Q: The target is a plasmid stabilization system protein from Pasteurellaceae: MANLILTTQAENDIDEIIDNVVEFTGYEQSGIKLHTDIFKKLKLLEFMPTIGITRNDGTRETFVRNYRIVYEIIEEDIFIITIIHTRRLYPRPS

The starting binder is a nanobody, numbered sequentially rather than by an antibody scheme: EVQLVESGGGLVKPGGSLRLSCAASGFTIGDEIMAWFRQAPGKEREFVSAIDDGGNTYYVDSVKGRFTISRDNAKNSLYLQMNSLRAEDTAVYYCAAIYVVPGTFESYMYWGQGTLVTVSS

Predicted structure:
């Protein structure tokens, strides 16, 4: 079983995503539900790190709702690099 | 009280089939990630398959195409259909529920008692 590590960037991304959804909907429960969905997906990654597809830079990506989770596997560790809305480009265009 | 009770294990010859069942109580299985794990003698418990609350299914490579996870929300039950069984599938199989605590980073694993599957000539 792999160890999943949220980077500081990924933690900040989750907080921003949750804050934005709560602001958009006006309901705190929307944020709690989205947070739960994100963490369910992260838990599945711990059991099966290869559910995401490989990107050209050697990182992997998987999805929860309209959000892309970008991660990498180093030995037995899973590092969550960023979580970004799928309408946003990643990596950022030049 | 959360309870998971597995059944359906037994002795089967290589190439045979078994269907494992897991009856859940104390929660609604359709709301959680449900999974099967197995533990062969002398080895650590390993992930076999999962089904998430959206109905997506996941399989470790060694069982893809041979095992099928499913659930019946009306019966609050999880299943694992195991076909083309091999000697290396011999293990105690555990039903598991993964509960993510709403609004937190915490999660808990709930486990059944296990059911033994022996694949032997």
């Amino acid at each position: 079983m792999a160890n999943l590590i949220l980077t500081t960037q990924a933690e900040n991304d989750i907080d921003e995503i949750i804050d934005n959804v709560v602001e958009f909907t006006g309901y705190e429960q929307s944020g709690i539900k989205l947070h739960t969905d994100i963490f369910k997906k992260l838990k599945l990654l711990e059991f099966m790190p290869t559910i995401g597809i490989t990107r050209n830079d050697g990182t992997r990506e998987t999805f929860v709702r309209n959000y892309r989770i970008v991660y990498e596997i180093i030995e037995e560790d899973i590092f969550i690099i960023t979580i970004i809305h799928t309408r946003r480009l990643y990596p950022r265009p030049s | 009280e959360v309870q998971l009770v597995e059944s359906g294990g037994g002795l089967v010859k290589p190439g045979g089939s078994l269907r494992l069942s897991c009856a859940a109580s104390g929660f609604t299985i359709g709301d959680e990630i449900m999974a099967w794990f197995r533990q062969a003698p002398g080895k650590e418990r390993e992930f076999v398959s999962a089904i998430d609350d959206g109905g997506n299914t996941y399989y470790v490579d060694s069982v893809k195409g041979r095992f099928t996870i499913s659930r019946d929300n009306a019966k609050n039950s999880l299943y694992l259909q195991m076909n083309s069984l091999r000697a290396e599938d011999t293990a105690v199989y555990y039903c598991a529920a993964i509960y993510v605590v709403p609004g937190t980073f915490e999660s808990y694993m709930y486990w059944g008692q296990g059911t033994l599957v022996t694949v032997s000539s």

Where do they meet?

A: Every structure and effect here is a prediction, with no binding measurements behind it. The site is mostly helical, spanning target I32 to F47, with loop residues M48 and I51 alongside. The nanobody's CDR3 covers target H35, T36, F39, K43 and F47, while CDR1 and CDR2 meet K40, K41 and L44. Its own framework residues F37 and F47 rest against target F47.

Q: What is your verdict on I98M/V100S/G103S: a help, a hindrance, or neither?

A: A large predicted hindrance. In the starting CDR3, I98 lies against target K43 and F47, V100 sits among target T36, F39 and K40, and G103 only grazes the helix. The variant has no reliable placement. Lost hydrophobic fit is plausible, but no single change can be blamed.

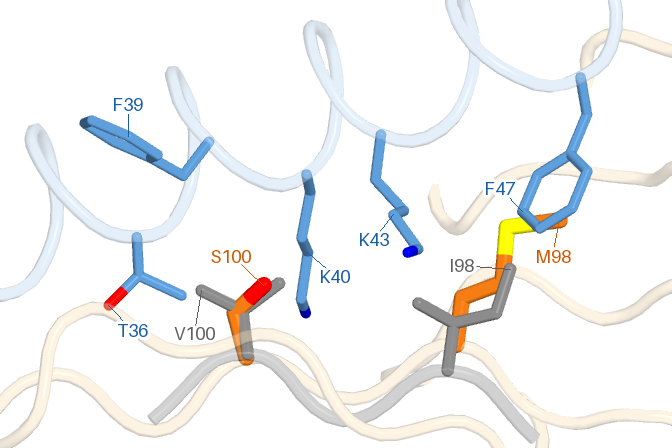
I98M and V100S by target F39, K40, K43 and F47, with old side chains gray, new ones orange and target residues blue. Only one of the repeated predictions is pictured each time, with dashes for its possible hydrogen bonds; only those that persist from model to model count as bonds in the text.

Q: Is the binder worse after D31R/D53K/Y58R?

A: Yes, it is predicted to bind far worse, with no dependable pose. Originally, the D31 backbone in CDR1 hydrogen-bonds to target K40. In CDR2, D53 forms a salt bridge with that lysine and Y58 hydrogen-bonds to target K41. The new positive charges probably repel these lysines.

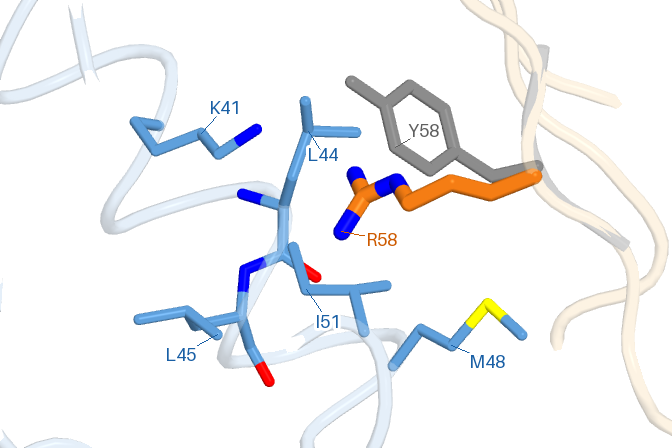
Y58R laid onto the earlier pose, near target K41, L44 and I51.

Q: Is Y58F/F105L/S107N better, worse, or the same as the start?

A: Worse, by prediction. F58 still meets target L44 and I51 but lacks the hydroxyl that bonds to K41. In CDR3, L105 and N107 keep their predecessors' contacts. Elsewhere, binder E32 gains a salt bridge to target K40, and binder I33 loses target L44, so the hydroxyl is only one suspect.

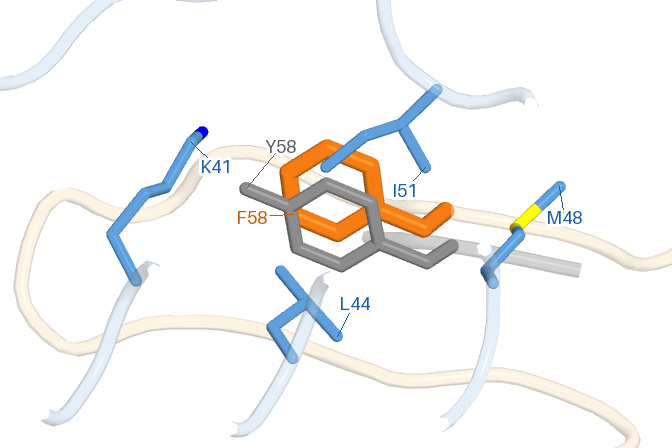
Y58F beside target K41, L44, M48 and I51.

Q: Does the nanobody bind better with Y58E/I98E/F105Y?

A: No, far worse in the model, and its placement is uncertain. Y58 and I98 normally cover target L44, I51 and F47, while F105 meets target H35 and F39. Burying glutamates against nonpolar surface is probably costly, even with lysines nearby.

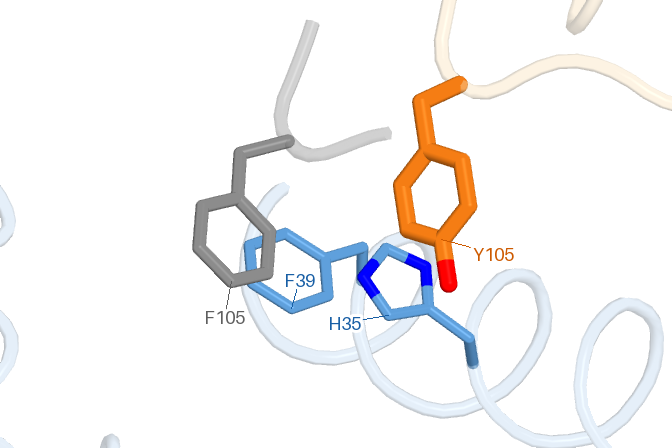
F105Y laid onto the earlier pose, near target H35 and F39.

Q: If the binder carried I33D/Y58E/V100Q, would binding get stronger?

A: No, it is expected to weaken greatly. I33 in CDR1 normally leans on target K40 and L44. It, Y58 and V100 all give way to charged or polar residues, which likely suit their nonpolar contacts poorly, though no trustworthy pose emerges to show this.

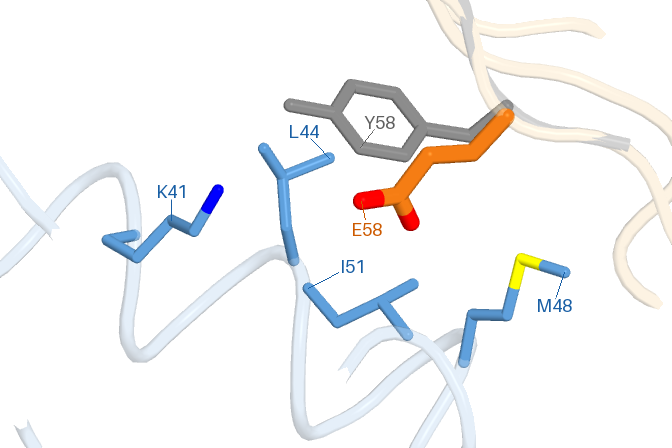
Y58E laid onto the earlier pose, near target K41, L44 and I51.

Q: Is D31P/I98L/G103R a help or a hindrance?

A: A predicted hindrance. R103 gains a salt bridge to target E28, contact with I32 and a backbone hydrogen bond to H35. However, P31 loses the bond to target K40, and L98 no longer reaches target F47. The losses may outweigh the gains.

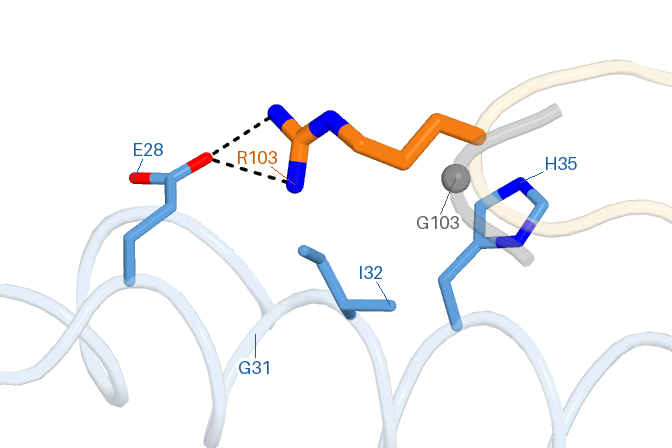
G103R beside target E28, I32 and H35.

Q: Is the binder worse after V100Q alone?

A: Yes, its computed binding is far worse. Q100 still touches target T36, F39 and K40, but binder F47 loses contact with target F47. This spot seems to prefer compact, nonpolar valine to a longer, polar amide.

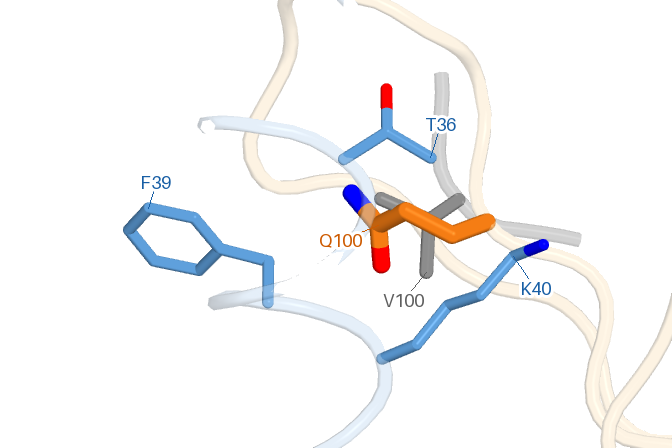
V100Q among target T36, F39 and K40.

Q: Is Y58H/V100H/S107Q better, worse, or the same?

A: Far worse, as modelled, so the start remains the current lead. The changes replace Y58 and S107, which hydrogen-bond to target K41 and K43, and again put a larger, polar residue at position 100. Without a reliable pose, their effects stay unclear.

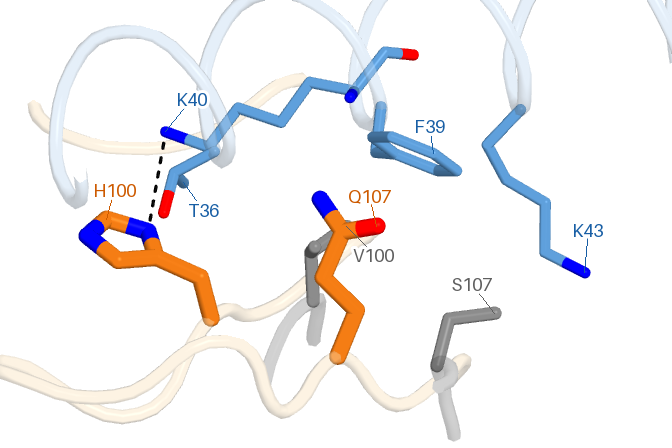
V100H and S107Q near target T36, F39, K40 and K43.

Q: Does it bind better with G54Y/E106K/M109S?

A: Yes, it is predicted to bind better, and this variant becomes the current lead. In CDR2, Y54 lies against target D37 and hydrogen-bonds to it, where glycine offers no lasting contact. In CDR3, position 106 has no steady partner either way, and S109 gives up methionine's contact with target F47. The tyrosine may help, but its effect is not isolated.

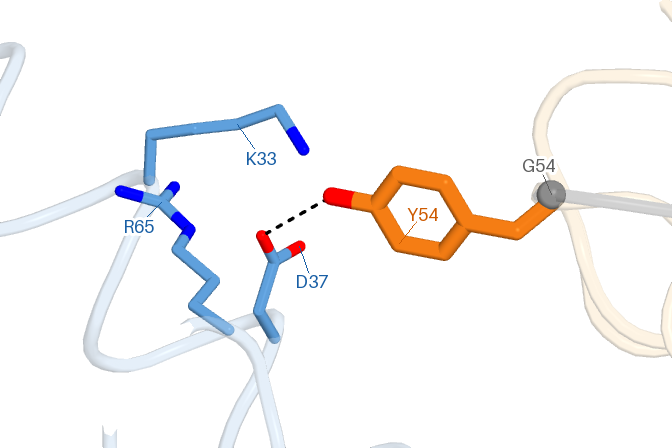
G54Y near target K33, D37 and R65.

Q: Would adding P102T/F105Y/S107N strengthen binding?

A: No, predicted binding would weaken instead. In the current lead, F105 nestles among target L4, F39 and L42, whereas the more polar Y105 meets H35. N107 loses the hydrogen bond to target K43, T102 loses proline's faint touch on target I32 and T36, and binder Y54 no longer rests on target D37.

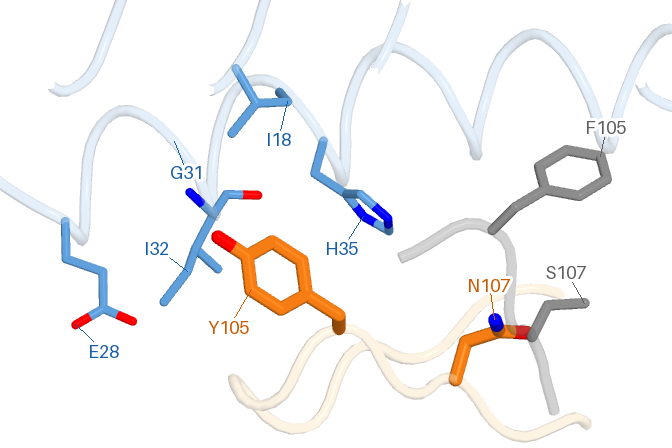
F105Y and S107N near target E28, I32 and H35, with the old binder laid onto the new pose.

Q: What is your verdict on D53Q/T104W/F105L?

A: A hindrance, in the prediction. Neutral Q53 loses the salt bridge to target K40, although binder E32 picks one up. W104 finds no stable partner where threonine brushes target H35 and F39, and L105 leaves the hydrophobic patch for target H35. Binder Y54 also loses its packing against target D37.

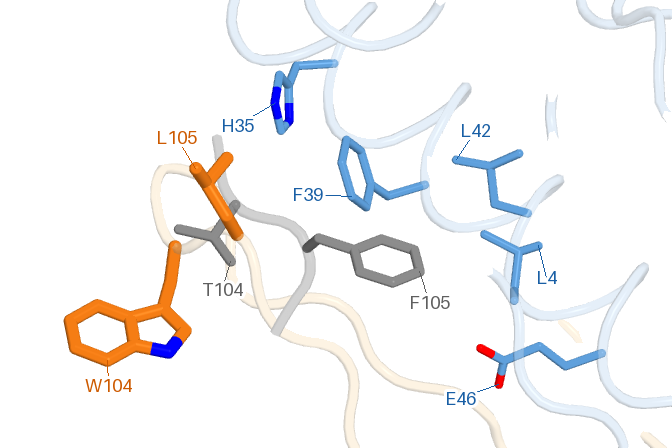
F105L and T104W near target L4, H35, F39 and L42.

Q: Is the binder worse after D53E than the current lead?

A: Yes, it is predicted to bind worse. E53 keeps the salt bridge to target K40 and stays near the like-charged D37, but no longer nestles against the lysine. Binder V100 gains contact with target F39. The shorter aspartate apparently fits better, so charge alone is not enough.

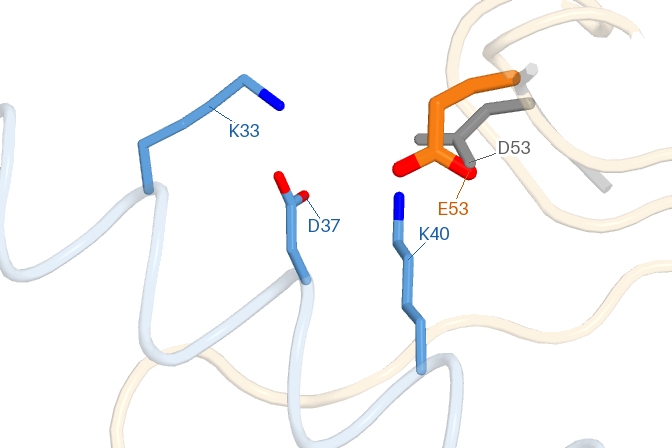
D53E near target K33, D37 and K40.

Q: Is A50E better, worse, or the same?

A: Far worse, as computed, with no convincing pose. A50 in CDR2 just grazes target L44. Glutamate probably forces bulk and charge into a tight nonpolar space, so even a light contact can mark a sensitive position.

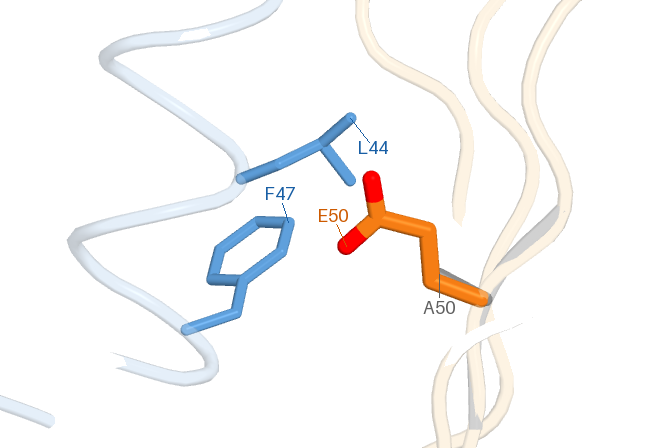
A50E laid onto the earlier pose, near target L44 and F47.

Q: Does it bind better with I33Y/Y54N/Y59D?

A: No, far worse by prediction. Y33 keeps contact with target K40 and L44, N54 loses target D37, and CDR2 position 59 still only skims target M48. Binder D53 sits less snugly against target K40, while binder E32, F47 and V100 gain contacts. These shifts do not readily explain so large a drop.

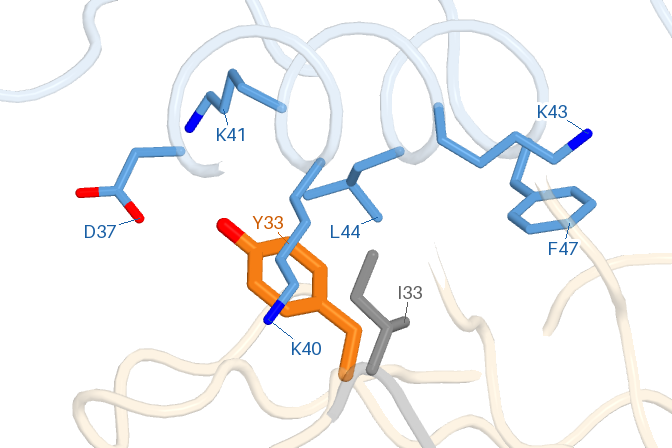
I33Y near target K40, K41 and L44.

Q: If it carried D53E/P102Y/G103M, would binding get stronger?

A: No, it is expected to weaken sharply. Y102 settles against target I32 and H35, while M103 hardly reaches the helix. E53 loses the salt bridge to target K40, binder S107 its bond to target K43, and binder Y54 its packing on target D37. Gains at binder E32, F47 and V100 apparently cannot compensate.

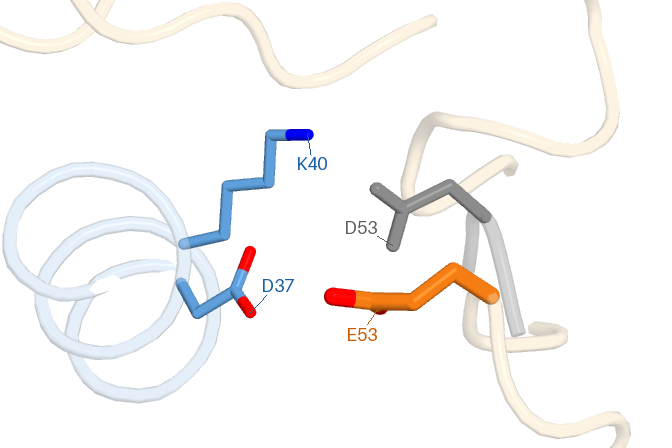
D53E beside target D37 and K40.

Q: Is F105M a help, a hindrance, or neither?

A: A predicted help, and it joins the current lead. Phenylalanine touches target L4, F39 and L42, whereas methionine keeps only F39. A flexible side chain may sit more comfortably, but the contacts alone do not explain the gain.

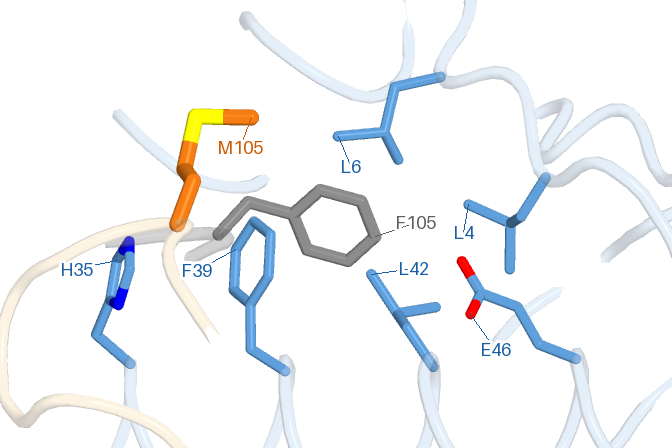
F105M near target L4, F39 and L42.

Q: Is the binder worse after E32L/Y54N/M105P?

A: No, it is predicted to bind better, and all three changes carry forward. P105 keeps contact with target F39, and binder V100 gains it. N54 loses target D37, binder Y58 loses its bond to target K41, and CDR1 position 32 has no steady contact before or after. Proline might stiffen CDR3 usefully, but the credit cannot be assigned.

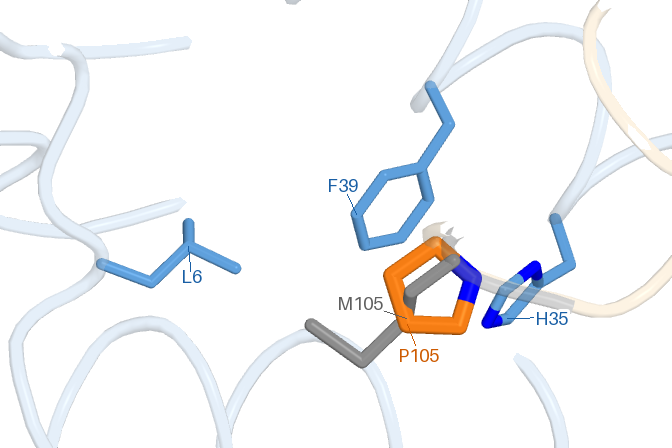
M105P near target L6, H35 and F39.

Q: Is G103L better, worse, or the same as the current lead?

A: Worse, as modelled. G103 makes a backbone hydrogen bond to target T36, which leucine trades for contact with target I32. Binder D31 and S107 gain contacts with target K40 and K43, respectively. Glycine may allow a loop shape that larger residues disfavor.

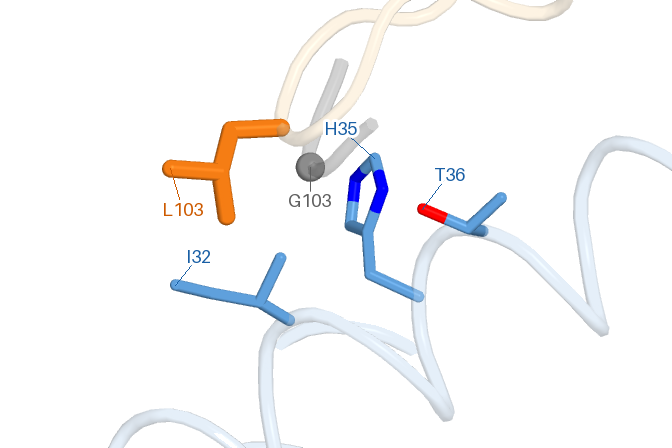
G103L beside target I32, H35 and T36.

Q: Does it bind better with N54G/P105M/S109D?

A: No, predicted binding is worse. Position 54 still lacks a steady partner, M105 touches target H35 as well as F39, and D109 adds a salt bridge to target K43. The contacts do not account for the decline, though losing proline's rigidity could contribute.

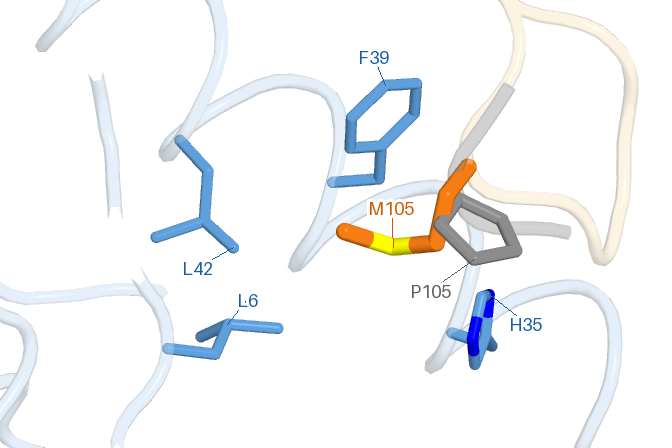
P105M near target H35, F39 and L42.

Q: Which design is best overall?

A: The one carrying E32L/G54N/F105P/E106K/M109S relative to the start. It is predicted to bind far better, with a confidently modelled interface: EVQLVESGGGLVKPGGSLRLSCAASGFTIGDLIMAWFRQAPGKEREFVSAIDDNGNTYYVDSVKGRFTISRDNAKNSLYLQMNSLRAEDTAVYYCAAIYVVPGTPKSYSYWGQGTLVTVSS

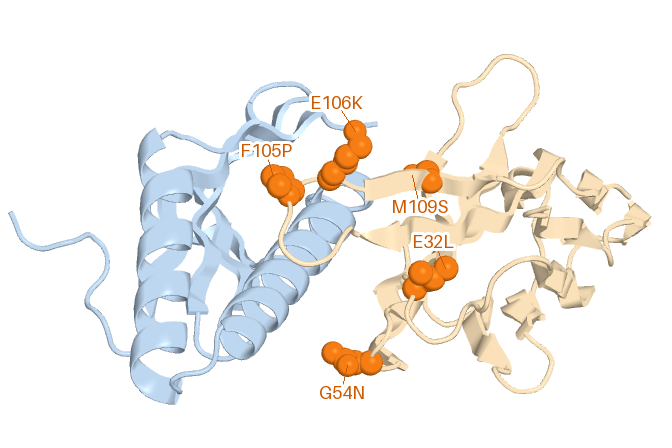
The final complex, with the target pale blue, the binder pale orange and side chains that differ from the start as orange spheres.

Q: What does this target want from a binder?

A: The predictions favor a nonpolar core. Binder I33 and Y58 cover target L44, binder F37, F47 and I98 surround target F47, and compact V100 meets target F39 and K40. At binder position 105, also facing target F39, methionine beats phenylalanine, and proline appears in the best combination.

Around that core, they favor a short acid at binder position 53 for target K40, glycine at 103 for the backbone bond to target T36, and probably serine at 107 for target K43. They disfavor positive charges facing the target's lysines, acids at binder position 50 or in the nonpolar core, polar residues at 100 and bulk at 103. An added contact, even a salt bridge, does not guarantee stronger predicted binding.